Minibinder substitutions against BAF nuclear assembly factor 1

Target, BAF nuclear assembly factor 1 from Osteoglossocephalai: MSSTSQKHKDFVAEPMGEKKVTALAGIGDALGKRLEDKGFDKAYVVLGQFLVLKKDEELFRDWLKDTCSANSKQQGDCYGCLREWCDSFL

Starting minibinder: GDDLVDELEEIFKEKKENDEEAEVLDEVFEDLKEEMEEKNKENPKKAEAREQTFLQIVKFFKDILENGKEEMIALFRKALKKLKKKRS

Predicted complex (target, then binder):
């Protein structure tokens, strides 16, 4: 059963442009800071990583955990957000 | 625009036979380019946005290959090992 946040709906409603990583569902200020510290400062950079992993849910969730210590819900929210964005705009 | 794509393609010609990261990125780049061309035929209304996103991804790939931060590269390599293991 899917629960879609307003943040998710806002992100997938338009091209991501130069939005910060904190625009992604599941990525708040704490996770965003950790991502930025490691060079993943824009949503499109996280999208690039997602595409390198062939949109694989398991690999992407694991990368997010390794990179910014995302918990299972945060991993799932970000994956679902990027997956739906890709379906709409790629 | 076209300058970024040309620059990335030159990097791939130079590196992909000797660099595992470049080989994977070249494969993803070519897949994205092919998918974009197919979808632009199916839905031309989104072609401009799709191309802009493609160029952003090209910029990211170029940055990894030329200027990637050590932490970013390390995390990238770790993820690639898992991808290769899963697909082998």
């Amino acid at each position: 059963m899917s629960s879609t946040s307003q943040k998710h709906k806002d992100f997938v409603a338009e091209p991501m442009g130069e939005k910060k990583v904190t625009a992604l569902a599941g990525i708040g200020d704490a996770l965003g800071k950790r991502l930025e510290d490691k060079g993943f400062d824009k949503a499109y950079v996280v999208l690039g990583q997602f595409l390198v992993l062939k949109k694989d849910e398991e690999l992407f969730r694991d990368w997010l955990k390794d990179t910014c210590s995302a918990n299972s819900k945060q991993q799932g929210d970000c994956y679902g957000c990027l997956r739906e964005w890709c379906d709409s705009f790629l | 625009g076209d300058d970024l794509v040309d620059e990335l393609e030159e990097i791939f010609k130079e590196k992909k036979e000797n660099d595992e990261e470049a080989e994977v990125l070249d494969e993803v780049f070519e897949d994205l380019k092919e998918e974009m061309e197919e979808k632009n035929k199916e839905n031309p209304k989104k072609a401009e946005a799709r191309e802009q996103t493609f160029l952003q991804i090209v910029k990211f790939f170029k940055d990894i290959l030329e200027n990637g931060k050590e932490e970013m590269i390390a995390l990238f390599r770790k993820a690639l090992k898992k991808l290769k293991k899963k697909r082998s």

All structures and changes in binding were computed by a model that evaluated predicted interfaces; none was measured.

1. The binder substitutions Val28→Thr/Gln56→Leu/Phe76→Ile made predicted binding stronger than in the starting design. Leu56 gave up glutamine's hydrogen bonds to target Gly17 and Glu18 and lay against those residues and Tyr44. Thr28 reached target Leu51 as well as Val52, while Ile76 shifted from target Val52 to Phe40. Binder Leu25 and Leu80 also closed onto target Val52, so better nonpolar packing may have outweighed the lost bonds. This mutant became the template.

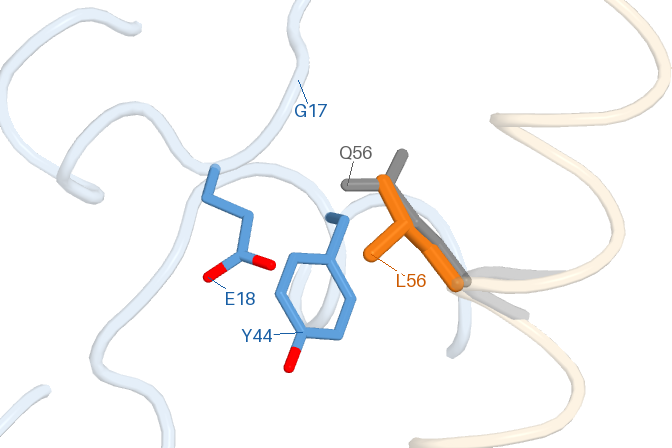
Binder Gln56→Leu, with the old side chain gray, the new one orange, and target Gly17, Glu18 and Tyr44 blue. These views use one predicted model apiece and draw its polar contacts as dashes; only those that persist from model to model count as bonds in the text.

2. Asp31→Leu/Lys46→Arg/Leu56→Ile/Ala79→Trp ranked far lower than the template. In helix 4, Ala79 had nestled against target Leu53 and Trp63; tryptophan left Leu53 and spread over Leu59, Asp62, Trp63 and Asp66. Nearby, binder Leu75 lost target Thr67, suggesting that the large ring displaced the helix. Ile56 also lost target Glu18, while the other substitutions left their contacts unchanged.

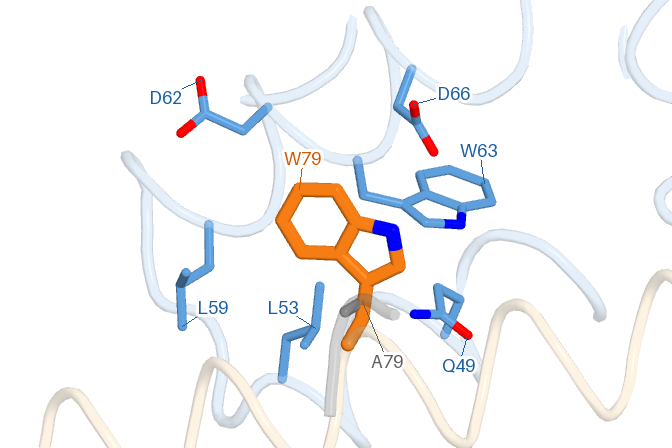
Binder Ala79→Trp with target Gln49, Leu53, Leu59, Asp62, Trp63 and Asp66.

3. With Phe29→Tyr/Leu56→His/Phe60→Trp, computed binding stayed about level, and the template was kept. In helix 3, His56 hydrogen-bonded to target Glu18 while remaining against Gly17 and Tyr44. Trp60 retained target Val45 and Gly48 and exchanged Tyr44 for Phe40 and Gln49. Position 29 stayed off the interface. The site around binder position 60 appeared to have room for a larger aromatic ring.

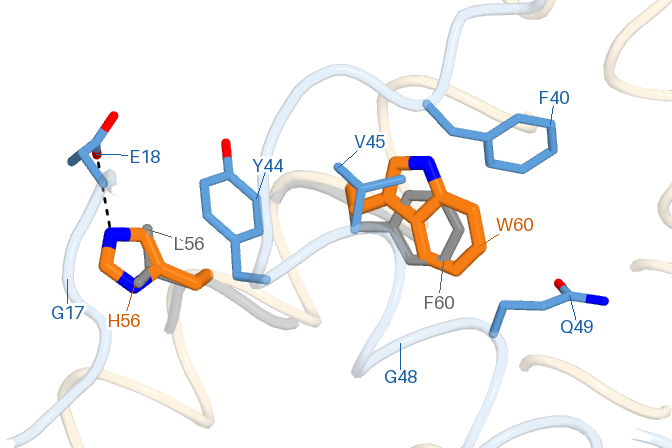
Binder Phe60→Trp and Leu56→His with target Gly17, Glu18, Phe40, Tyr44, Val45, Gly48 and Gln49.

4. Predicted affinity decreased sharply for Arg50→Ile/Phe61→Arg/Lys78→Leu. Arg50 had rested on the target's terminal Leu90, whereas isoleucine only grazed Phe89. Arg61 abandoned the nonpolar contact that phenylalanine had made with target Val52, and neutral Leu78 could not keep the salt bridge to target Asp66. Any of these losses could have contributed, and new contacts with target Tyr44 did not compensate.

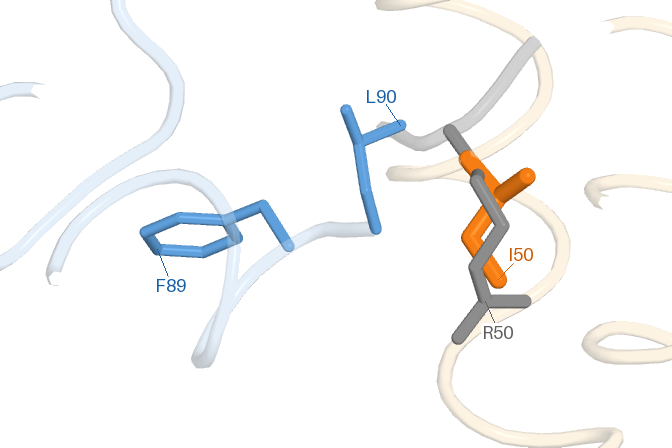
Binder Arg50→Ile beside target Phe89 and Leu90.

5. The Ala49→Phe/Ile76→Ala/Ala79→Val/Arg87→Leu mutant greatly underperformed the template in silico. Ala76 no longer reached target Phe40. The larger side chains found no new partners: Phe49 stayed on target Pro15, and Val79 on target Leu53 and Trp63. Leu87 removed a positive charge near target Lys54, but binder Glu27 lost its salt bridge to that lysine. Lost packing at 76 or crowding at 79 may have outweighed any relief from repulsion.

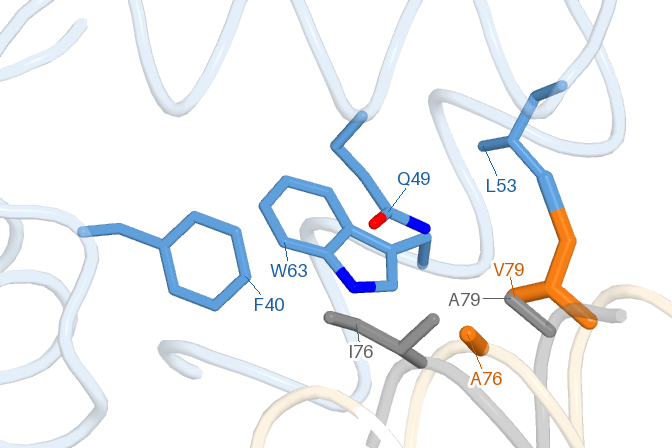
Binder Ala79→Val and Ile76→Ala with target Phe40, Gln49, Leu53 and Trp63.

6. Leu25→Phe/Lys39→Leu/Phe61→Ser/Glu71→Tyr gave much weaker predicted binding. Binder positions 25 and 61 both came away from target Val52, and Leu39 lost lysine's packing and backbone hydrogen bond at target Leu90. Tyr71 stayed against target Lys38 and added a hydrogen bond to it. Uncovering the hydrophobic valine was a plausible cost, as in mutant 4, which also lacked Phe61.

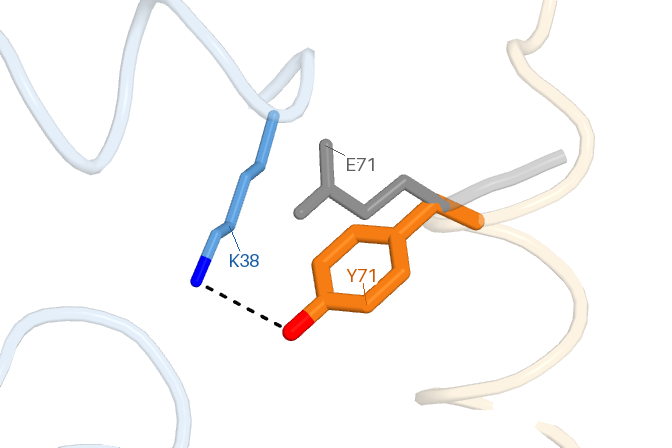
Binder Glu71→Tyr beside target Lys38.

7. Computed binding went down with Asp2→Lys/Glu20→Pro/Glu38→Arg/Asn43→Asp. None of these positions held a lasting contact with the target before or after, so their contacts did not explain the result. The salt bridge from binder Glu27 to target Lys54 disappeared, possibly an indirect effect of placing proline or a reversed charge in helix 2.

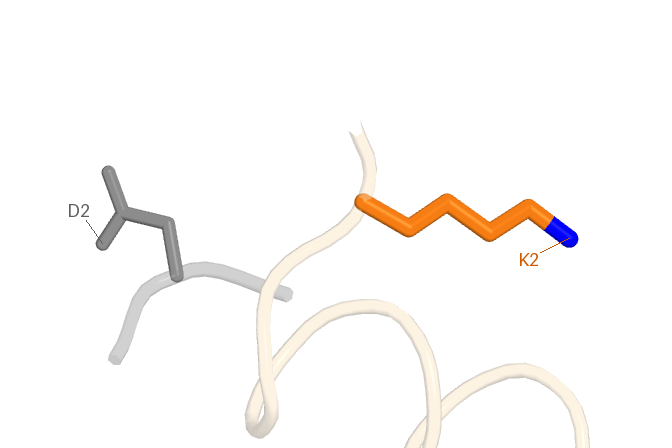
Binder Asp2→Lys, with the old binder laid onto the new pose and no target residue near enough to draw.

8. Lys46→Leu/Thr53→Gly/Phe60→Leu ranked far below the template. Leu46, in a loop, lost the hydrogen bond to the backbone of target Ser88. Without a side chain, Gly53 scarcely met target Trp85 and Leu90, where threonine had been seated, and it may also have loosened helix 3. Leu60 kept target Tyr44 and Val45 but no longer covered Gly48, whose lack of a side chain leaves a surface suited to a flat ring.

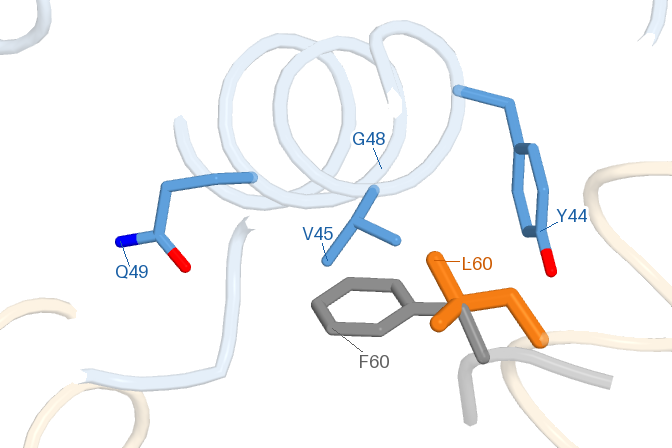
Binder Phe60→Leu with target Tyr44, Val45, Gly48 and Gln49.

9. For Arg50→Tyr/Ile57→Leu/Lys59→Ile/Lys82→Val, predicted affinity decreased greatly. Val82 traded salt bridges with target Asp62 and Asp66 for a nonpolar contact with Leu59, probably a poor exchange beside an acidic patch. Leu57 kept target Leu47 but lost Leu51, hinting that side-chain shape mattered there. Tyr50 moved from target Leu90 to Phe89, and Ile59 lost lysine's marginal contact with target Glu18 and Tyr44.

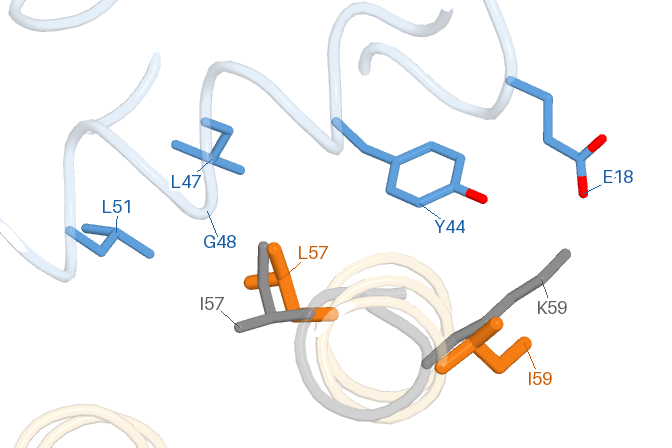
Binder Ile57→Leu and Lys59→Ile with target Glu18, Tyr44, Leu47, Gly48 and Leu51.

10. Leu25→Tyr/Lys46→Asn/Lys78→Thr/Lys86→Trp underperformed in silico by a wide margin. Tyr25 still met target Val52, and Asn46 preserved the hydrogen bond to target Ser88. The larger changes lay in helix 4, where Thr78 lost the salt bridge to target Asp66, and Trp86 lost those to target Asp56 and Glu58 while staying on Leu59. Removing positive charge opposite this acidic stretch seemed the likeliest cause.

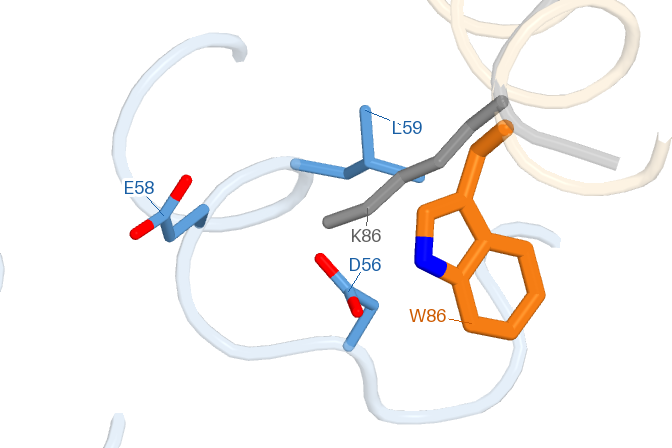
Binder Lys86→Trp with target Asp56, Glu58 and Leu59.

11. Computed binding went up with Val24→Ala/Leu25→Met/Lys39→Arg/Lys46→His. His46 left target Ser88 to lie against Phe89, perhaps a favorable pairing of rings. However, Met25 only brushed target Val52, as position 24 continued to do, and Arg39 lost the hydrogen bond and most of the contact with target Leu90. The contacts therefore did not clearly explain the gain. All four substitutions were carried forward as the new template.

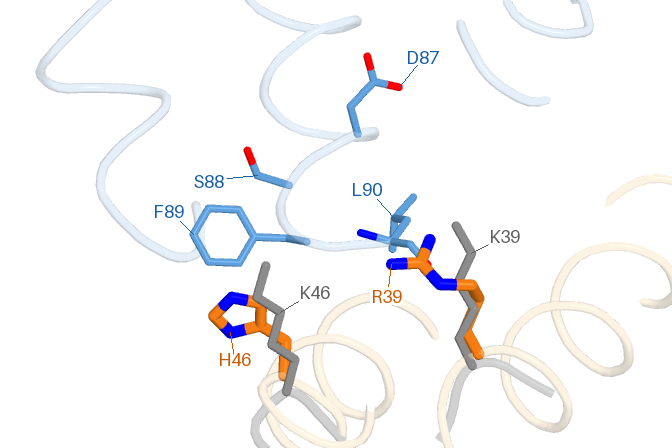
Binder Lys46→His and Lys39→Arg with target Asp87, Ser88, Phe89 and Leu90.

12. Glu27→Gln/Ile57→Gln/Ile76→Ala ranked lower than the new template. Neutral Gln27 lost the salt bridge to target Lys54, and Ala76 again fell short of target Phe40. Gln57 kept target Leu51 and lost Leu47, but hydrogen-bonded to the target backbone at Tyr44 and Gly48. Those bonds may have partly offset the cost of putting an amide in a hydrophobic site.

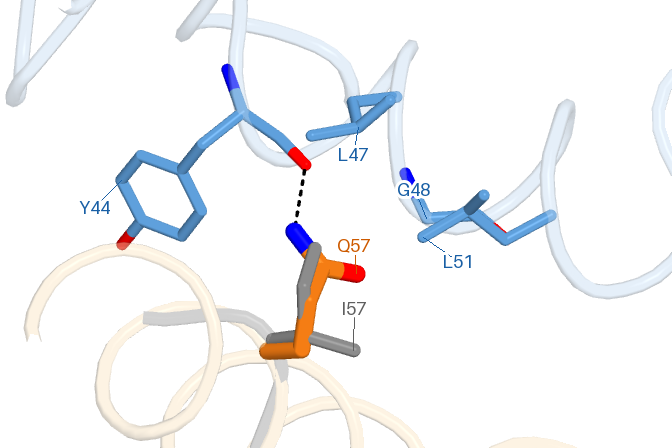
Binder Ile57→Gln with target Tyr44, Leu47, Gly48 and Leu51.

13. Predicted binding was much weaker after Arg39→Leu/Ile76→Met/Lys78→Met. Position 39 remained at the fringe of target Leu90, and Met76 kept target Phe40 while adding Gln49. Met78, similar to lysine in length but uncharged, lost the salt bridge to target Asp66. That loss fitted the pattern of mutants 4 and 10, although binder His46 also separated from target Phe89.

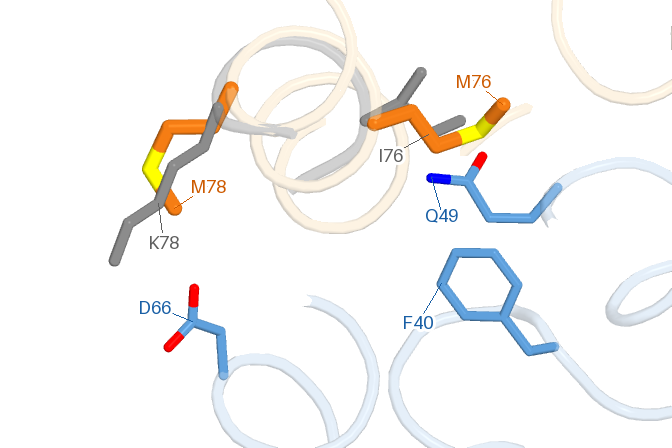
Binder Ile76→Met and Lys78→Met with target Phe40, Gln49 and Asp66.

14. Ala24→Leu/Ile57→Ala/Ala79→Asp/Leu80→Phe produced a large decrease in predicted affinity. Ala57 lost target Leu47 and nearly all contact with Leu51, probably leaving a gap. Asp79 gained a hydrogen bond to target Gln49 but set a charge against Leu53 and Trp63, where shedding water would be costly. Phe80 stayed on target Val52, and Leu24 remained peripheral.

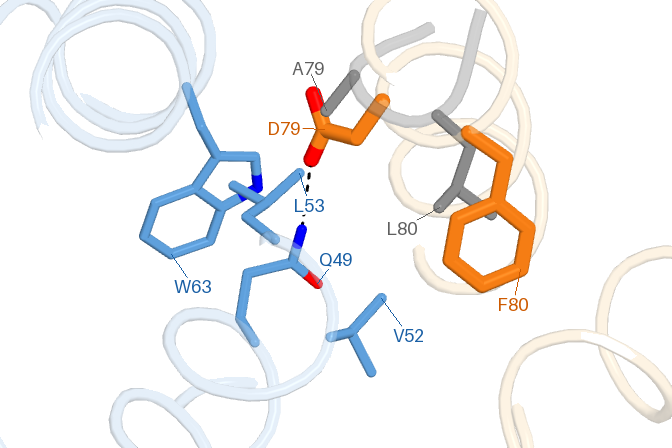
Binder Ala79→Asp and Leu80→Phe with target Gln49, Val52, Leu53 and Trp63.

15. With Ala49→Trp/Thr53→Trp/Ile76→Phe/Lys86→Tyr, computed binding went down steeply. Both tryptophans broadened their contacts, Trp49 adding target Trp85 and Phe89, and Trp53 adding target Leu47 and Leu51. Phe76 left target Phe40 for Gln49 and Val52, and Tyr86 replaced salt bridges to target Asp56 and Glu58 with a hydrogen bond to Asp56. Binder Glu27, His46 and Arg50 also lost interactions, suggesting that the added bulk disturbed the wider fit.

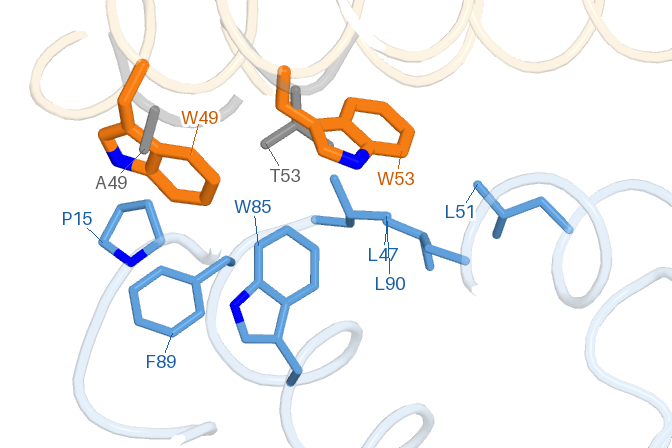
Binder Thr53→Trp and Ala49→Trp with target Pro15, Leu47, Leu51, Trp85, Phe89 and Leu90.

16. Asp6→Arg/Phe29→Tyr/His46→Lys/Met72→Gln ranked about even with the template and was not carried forward. Gln72 preserved methionine's contacts with target Gly39 and Phe40 and added a hydrogen bond to the Gly39 backbone. Lys46 returned from target Phe89 to Ser88, while binder Arg50 lost its hydrogen bond to target Leu90. Positions 6 and 29 lay outside the interface. The gains and losses may have cancelled.

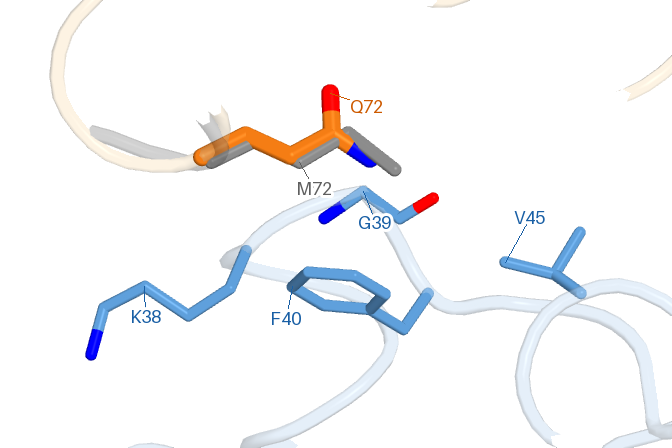
Binder Met72→Gln with target Lys38, Gly39, Phe40 and Val45.

The best design was mutant 11, which ranked far higher than the start and had a confidently predicted interface. In all, it carried Val24→Ala/Leu25→Met/Val28→Thr/Lys39→Arg/Lys46→His/Gln56→Leu/Phe76→Ile.

Final minibinder: GDDLVDELEEIFKEKKENDEEAEAMDETFEDLKEEMEERNKENPKHAEAREQTFLLIVKFFKDILENGKEEMIALIRKALKKLKKKRS

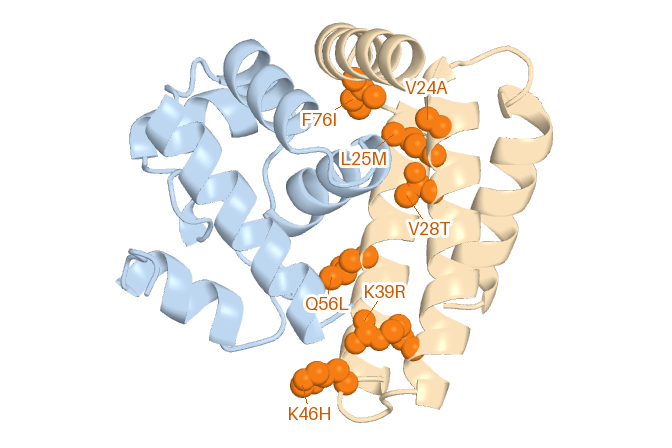
The final complex, with the target pale blue, the binder pale orange, and side chains that differ from the start as orange spheres.

Because every mutant combined substitutions, preferences at single positions remain inferences. The predictions favored a closely fitted, largely hydrophobic face on binder helix 3: Thr53 against target Trp85 and Leu90, Ile57 against target Leu47 and Leu51, an aromatic ring at 60 over target Gly48, and Phe61 on target Val52. Leucine suited position 56, with histidine apparently tolerated, and Arg50 suited the target's terminal Leu90. Histidine or lysine served at loop position 46.

On binder helix 4, the predictions favored lysines at 78, 82 and 86 opposite target Asp56, Glu58, Asp62 and Asp66, along with Ile76 against target Phe40 and a small alanine at 79 beside target Leu53 and Trp63. They argued against neutralizing those lysines, putting bulk or charge at 79, shrinking 53, 57, 60 or 76, making 61 polar, or adding several large rings at once for the sake of more contact.